The target is a MaoC family dehydratase from Eubacteriales Family XIII. Incertae Sedis, possibly a single domain of the protein.

Target sequence: MGDIRNFRVGDKAAIKQKVTKQIIEDYADLSGDRNPIHMDIKYAEKTVFGERIAHGLFCQALVSNVIGNKLPGEGAILLTERINYKKPVYIGDEIQCVCEIKEVRPAKNQCLVAFDCINQLEECVLDGEALVLLL

Starting nanobody, numbered sequentially along the chain: EVQLVESGGGLVQAGGSLRLSCAASGFTISNHRMTWYRQAPGKEREWVAAISSGGSTDYADSVKGRFTISRDNSKNTVYLQMNSLKPEDTAVYYCNVRIFSGNFDPDNYWGQGTQVTVSS

The two are predicted to dock like this:
Amino acid sequence: MGDIRNFRVGDKAAIKQKVTKQIIEDYADLSGDRNPIHMDIKYAEKTVFGERIAHGLFCQALVSNVIGNKLPGEGAILLTERINYKKPVYIGDEIQCVCEIKEVRPAKNQCLVAFDCINQLEECVLDGEALVLLL
Amino acid sequence: EVQLVESGGGLVQAGGSLRLSCAASGFTISNHRMTWYRQAPGKEREWVAAISSGGSTDYADSVKGRFTISRDNSKNTVYLQMNSLKPEDTAVYYCNVRIFSGNFDPDNYWGQGTQVTVSS
Repeated sequence: MGDIRNFRVGDKAAIKQKVTKQIIEDYADLSGDRNPIHMDIKYAEKTVFGERIAHGLFCQALVSNVIGNKLPGEGAILLTERINYKKPVYIGDEIQCVCEIKEVRPAKNQCLVAFDCINQLEECVLDGEALVLLL
Repeated sequence: EVQLVESGGGLVQAGGSLRLSCAASGFTISNHRMTWYRQAPGKEREWVAAISSGGSTDYADSVKGRFTISRDNSKNTVYLQMNSLKPEDTAVYYCNVRIFSGNFDPDNYWGQGTQVTVSS
């Protein structure tokens, strides 16, 4: 059983991921989300995006990776999340997901984790906060 | 002022090659996804190729293996190398950029286009 008191406000962790066509296809297969905005260039080229965009929840999967593997890591359970989608993510973008502990709640063994996903131009594509329980 | 100016079009025999250029001003091309489209007479405009801000490329199936998109950031210019040209490649070719400032409502910029004509 982990102890949230081993973590401090300001603790950070991150990962980086190149967005490939294969990742988009894999996420669609996994989730069943085959919305043509992600999958069909003929559809997507008629939109304001002009091209297929990655699933928004793919970037959230990177947040889940950091929370579950790194900060607070093993035994972490996501209870609630607030997510803001800020900019489109295209095939070929490089996304860095950064997570930071903003609050530690020892009585319930919980923490509040802020997250930002930024692209290769340091533009925020997704941000938000997660309430995390450590088992 | 954002401007895109295409050049390099012309008349070419089937099997020949052309290199198109898109000179950009008013923004930095390496910060954005740059796209080539084409439109044949009486047809809808179709997506041809794109280069991401990070340099990754993608192509329509009809041109894969024959066309190559590239860029020269020092000249703020995007290129489309077209090899093994076919009569069905005959179209006006357009360079495009979509610039997002937020709220998923981009400013959408087009060049005036350059004509490519492939004779049989």

Every structure and outcome here comes from computational prediction, and none has been tested in the lab.

## Leucines in CDR2 and CDR3

What happens with S52L and N103L? The binder's S52, in CDR2, rests against target G92, while N103 in CDR3 has no steady partner.

Predicted affinity decreases, and the model cannot place the variant on the target with confidence. Leucine is bulkier than serine and may not fit in these surroundings, but either change could be responsible.

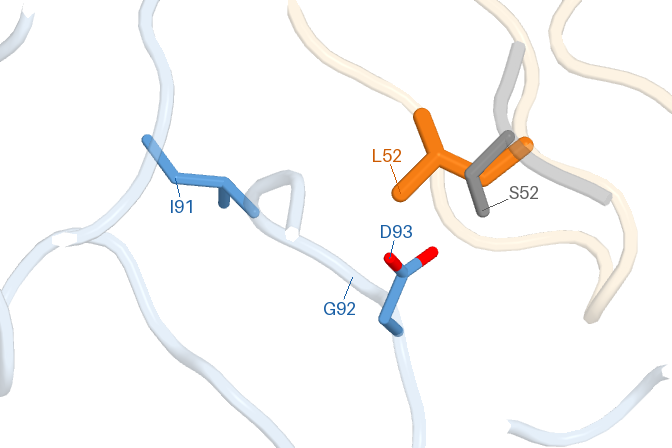
S52L is shown near target I91, G92 and D93, with the old side chain in gray, the new one in orange and target residues in blue. Throughout, dashed lines are the polar contacts of just the one model drawn; only those that persist from model to model count as bonds in the text.

## Positions 29 and 52

How does S52L fare alongside I29L instead? I29 sits in CDR1 and makes no consistent contact with the target, and S52 again starts against target G92.

This pair is also predicted to diminish binding, with no reliable pose. Suspicion falls on the shared change, S52L, at least among its present neighbors. The starting sequence remains the working design.

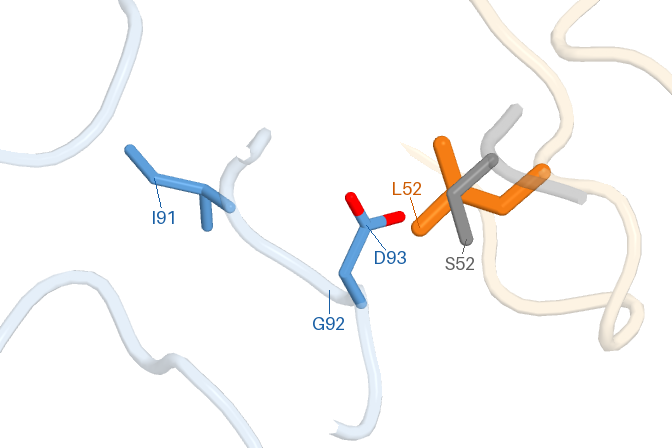
S52L is shown beside target I91, G92 and D93.

## A tyrosine and a serine

What do H32Y in CDR1 and P106S in CDR3 do together? H32 has no regular contact with the target, whereas P106 leans on target V48.

Predicted affinity falls, and the binder's position again becomes uncertain. Serine gives up proline's rigidity and nonpolar surface, either of which could matter beside a valine, though this variant cannot clear the tyrosine of blame.

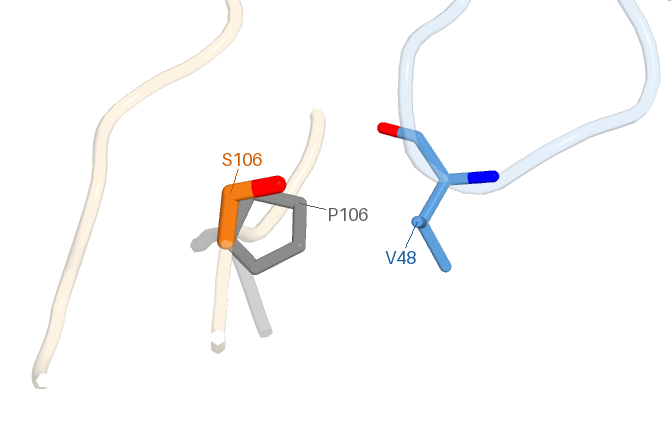
P106S is shown near target V48, with the variant laid onto the earlier design's pose.

## Neighbors in CDR1

What if H32Y comes with N31G? In the working design, N31 lies against target L121 and H32 is still unengaged.

The combination is predicted to boost binding, and it becomes the working design. Y32 takes over the contact with L121, and the backbone of G31 forms a hydrogen bond to target Q120, while the binder's S53 loses its own bond to that residue. An aromatic ring is a natural partner for leucine, and glycine may give the loop freedom to settle closer. Since H32Y can be accommodated here, P106S looks the likelier problem in the previous variant.

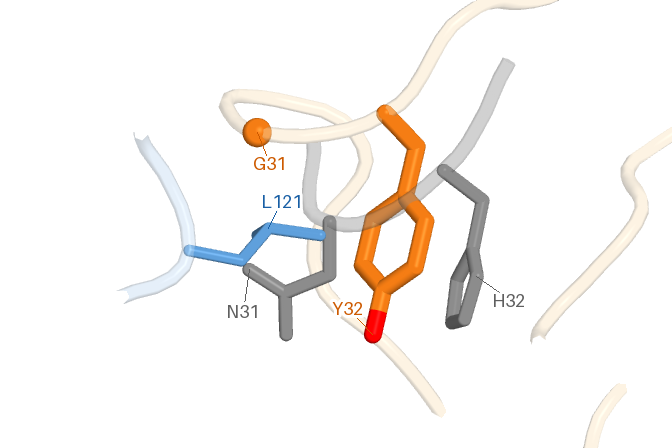
N31G and H32Y are shown with target L121.

## Larger nonpolar residues in CDR3

How does the target respond to F100W and N103L? F100 sits against target F49, P88 and Y90, with a backbone hydrogen bond to K87. N103 now grazes target K86.

Predicted affinity increases sharply, and both changes carry forward. W100 keeps the phenylalanine's contacts and also reaches target V48, while L103 brushes Y85, K86 and K87. Elsewhere, the binder's T35 gains a hydrogen bond to target E51, D58 is no longer close to that like charge, and F104 leaves target Y85 and K86. Tryptophan's broader ring plausibly covers this nonpolar patch better, although its contribution cannot be separated from the leucine's.

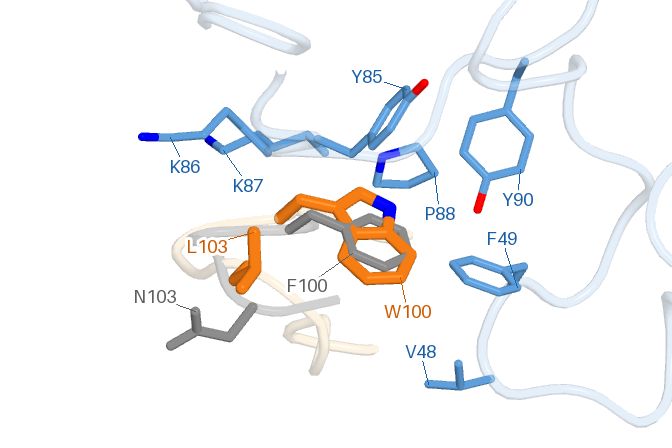
F100W and N103L are shown among target V48, F49, Y85, K86, K87, P88 and Y90.

## An asparagine and a glycine

What is the effect of Y32N with P106G? Y32 covers target L121, and P106 nestles against target V48.

Predicted affinity drops steeply, and no dependable pose emerges. Both changes remove a ring from beside a nonpolar target residue, and glycine may also loosen CDR3. Either could account for the result.

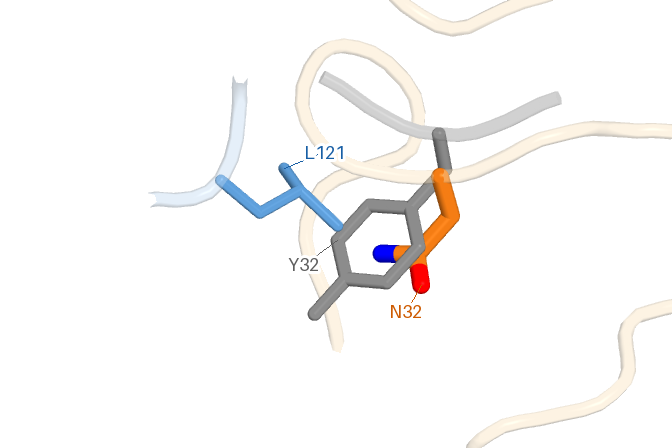
Y32N is shown next to target L121.

## Positions 30 and 103

Where do S30R and L103W lead? S30 in CDR1 only skims target L121, and L103 makes light contact with target Y85, K86 and K87.

The pair is predicted to diminish binding. R30 stays as marginal as the serine, but W103 presses against target F49 and the stretch from Y85 to P88, hydrogen bonding to the backbone of Y85 and K86. Meanwhile, the binder's F104 loses its contact with F49. The tryptophan may simply displace a useful neighbor, a reminder that one well-connected residue does not guarantee a better interface.

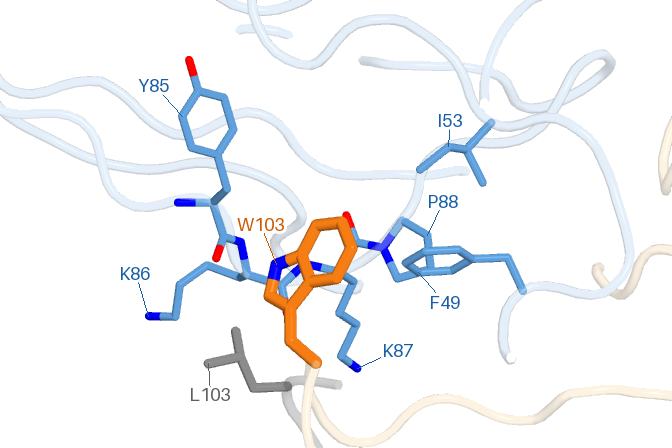
L103W is shown with target F49, I53, Y85, K86, K87 and P88.

## Positions 31 and 106

What comes of G31N, which restores the original asparagine, together with P106G? The backbone of G31 bonds to target Q120, and P106 meets target V48.

Predicted affinity decreases dramatically, leaving the binding mode unresolved. Every variant so far with serine or glycine at 106 has lost ground, which suggests that this position needs some bulk or stiffness. Undoing N31G may add to the cost.

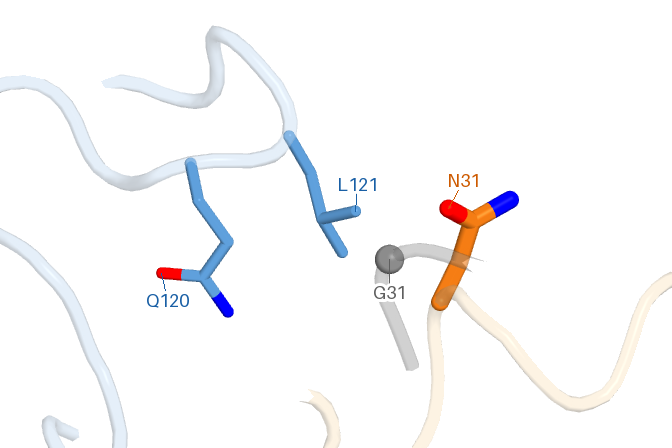
G31N is shown near target Q120 and L121.

## Two hydroxyl groups in CDR3

How do R98S and F104Y play out? R98 lies along target F49 and G50 and hydrogen bonds to the backbone of V48 and F49. F104 rests on those same V48 and F49 residues.

These changes are predicted to diminish binding severely. S98 has no lasting contact, Y104 merely brushes target Y85, and the bond from binder T35 to target E51 disappears. Arginine can reach backbone carbonyls while laying its long chain against the loop, and serine is probably too short to do either. The tyrosine may share responsibility.

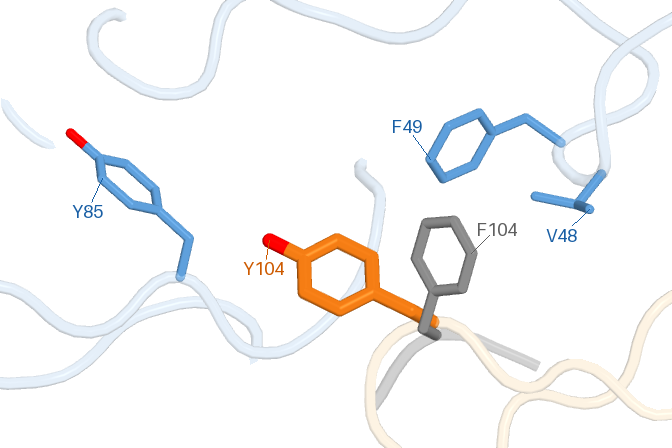
F104Y is shown with target V48, F49 and Y85.

## A pair of tyrosines

What if R98 stays and F104Y is paired with W100Y? W100 spans target V48, F49, P88 and Y90 and bonds to K87 through its backbone, while F104 contacts V48 and F49.

Predicted affinity is essentially unchanged, so the working design stands. Y100 sits against target K87, P88 and Y90, with a hydrogen bond to Y90, and Y104 covers F49 and Y85 through P88. The binder's R98 trades its bond to the V48 backbone for a salt bridge with target E51. Different aromatic pairs can apparently share out this surface, which points toward R98S as the main liability in the previous variant.

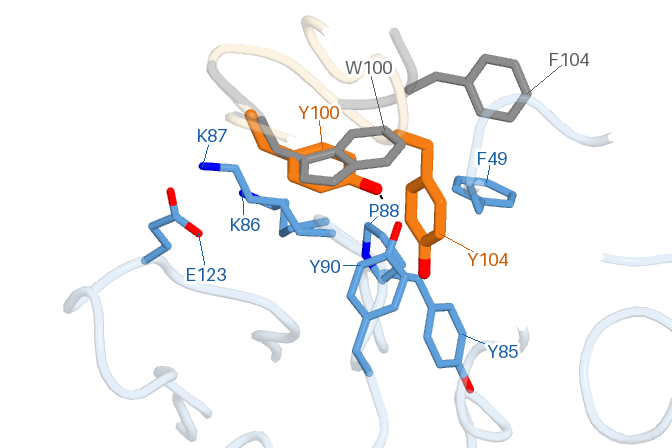
W100Y and F104Y are shown among target F49, Y85, K86, K87, P88, Y90 and E123.

## A threonine and an arginine

What follows from S52T and L103R? S52 abuts target G92, and L103 sits loosely by target Y85, K86 and K87.

There is a large decrease in predicted affinity. T52 keeps the G92 contact, R103 only grazes K86, and the binder's S56 loses a hydrogen bond to target K18. Arginine could be repelled by the nearby lysines, or threonine's extra methyl group could nudge CDR2 out of place.

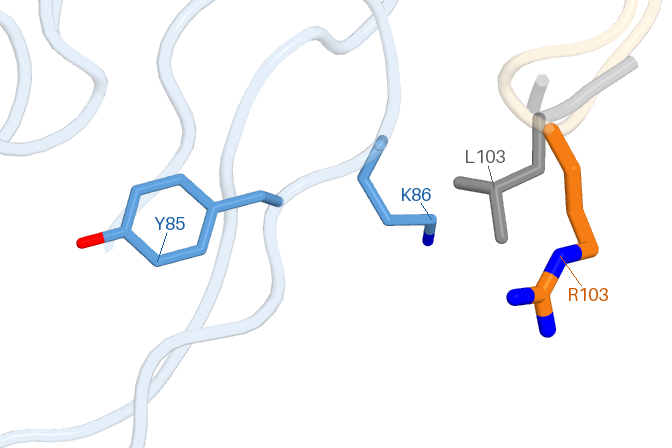
L103R is shown beside target Y85 and K86.

## Positions 101 and 106

What about S101R and P106V, both in CDR3? S101 has no stable contact with the target, and P106 lies against target V48.

Predicted affinity increases, and this variant becomes the working design. R101 just reaches target K87, V106 lightly touches V48, and the binder's W100 gains a hydrogen bond to target Y90. Such slight contacts do little to explain the gain. Proline is evidently not essential at 106, and valine, which is nonpolar and restricts the backbone, may supply what serine and glycine lack.

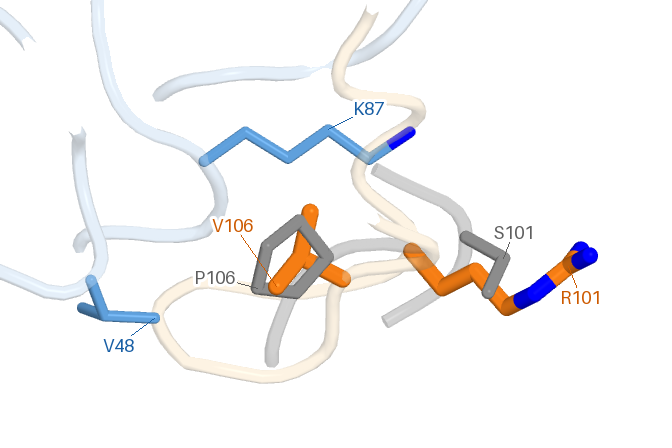
P106V and S101R are shown with target V48 and K87.

## Positions 33 and 52

How does S52L behave in the company of R33V? R33 in CDR1 lies against target E51 and Y90, forming a salt bridge with E51 and a hydrogen bond to the I91 backbone. S52 still touches target G92.

Together they are predicted to boost binding, and both join the working design. V33 keeps the Y90 contact, while L52 settles against E51 and I91. The binder's D58 now meets target I41, and D61 replaces E46 as the salt bridge partner of target K42. Framework hydrogen bonds from Y37 to target G50 and from W47 to target E45 are lost.

Both earlier S52L variants retained R33, so shrinking the arginine may open room for leucine. Other positions have changed since then too, so that remains an inference.

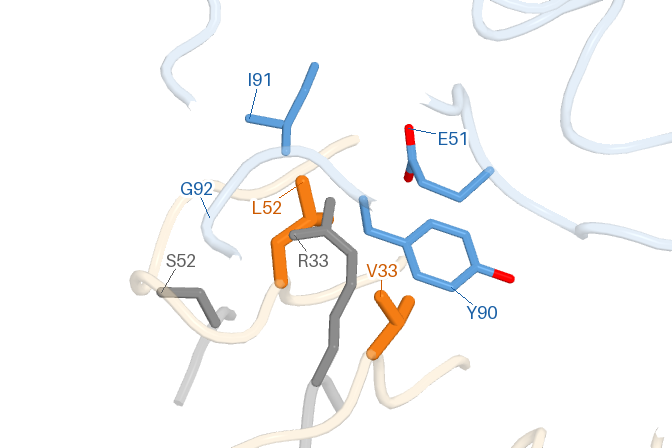
R33V and S52L are shown with target E51, Y90, I91 and G92.

## Positions 31 and 104

What results from G31S and F104Y? G31 holds its backbone hydrogen bond to target Q120, and F104 sits on target F49.

Predicted affinity falls a long way. S31 bonds to target E123 instead of Q120, while Y104 stays on F49. Since F104Y was tolerated alongside W100Y, the serine is a reasonable suspect, perhaps because this bend in CDR1 favors glycine. Tyrosine at 104 might also fit poorly while W100 is present.

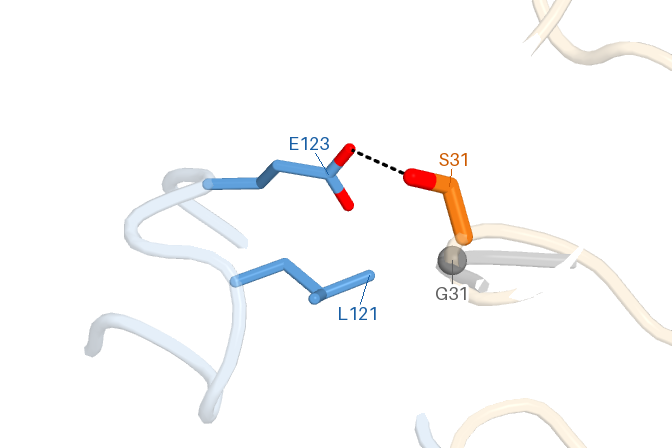
G31S is shown near target L121 and E123, with the old binder laid onto the new pose.

## Moving charges

What do D58I and R101D bring? D58 in CDR2 forms salt bridges with target K21 and R52 and contacts I41, though it also sits near the negative E51. R101 skims target K87.

The variant is predicted to diminish binding substantially. I58 makes only glancing contact with target E51 and R52, and D101 with K86 and K87. The binder's F104 gains contacts with target Y85 and K86, including a backbone hydrogen bond, but L103 slips off K87. Losing the salt bridges probably outweighs any relief from repulsion, although the charge reversal at 101 may contribute.

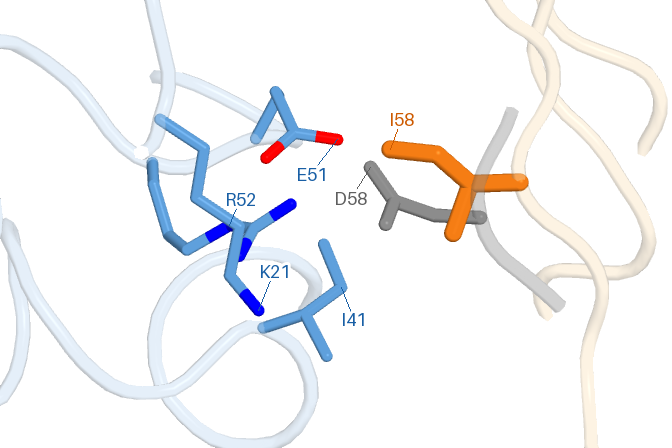
D58I is shown among target K21, I41, E51 and R52.

## What the predictions favor

The best design overall is the variant that introduced R33V with S52L. It carries N31G, H32Y, R33V, S52L, F100W, S101R, N103L and P106V, and it has a confidently modelled interface and far higher predicted affinity than the start.

Final sequence: EVQLVESGGGLVQAGGSLRLSCAASGFTISGYVMTWYRQAPGKEREWVAAILSGGSTDYADSVKGRFTISRDNSKNTVYLQMNSLKPEDTAVYYCNVRIWRGLFDVDNYWGQGTQVTVSS

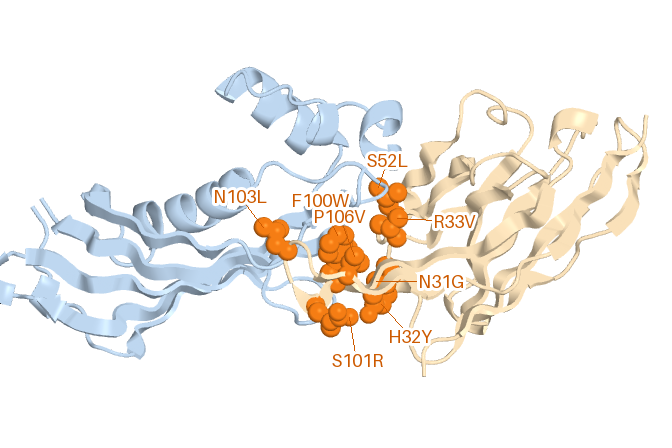
The whole final complex is shown with the target in pale blue, the binder in pale orange and side chains that differ from the start as orange spheres.

In CDR3, the predictions favor aromatic residues at 100 and 104 over the target patch around F49, P88 and Y90, with R98 reaching the V48 backbone. Leucine suits 103, beside target K86 and K87, and valine or proline suits 106.

In CDR1, they favor G31 near target Q120 and Y32 against L121. A compact V33 on target Y90 goes with L52 against E51 and I91. Around these, the binder's S53 hydrogen bonds to target G92 and D93, W47 covers I41 and E45, and the acidic D58 and D61 pair with target K21, R52 and K42.

The predictions argue against serine or glycine at 106, tryptophan or arginine at 103, shortening R98, replacing G31, removing the charge at 58, and placing L52 alongside R33. Every change was made as part of a pair, so these preferences are best read in the context of their partners.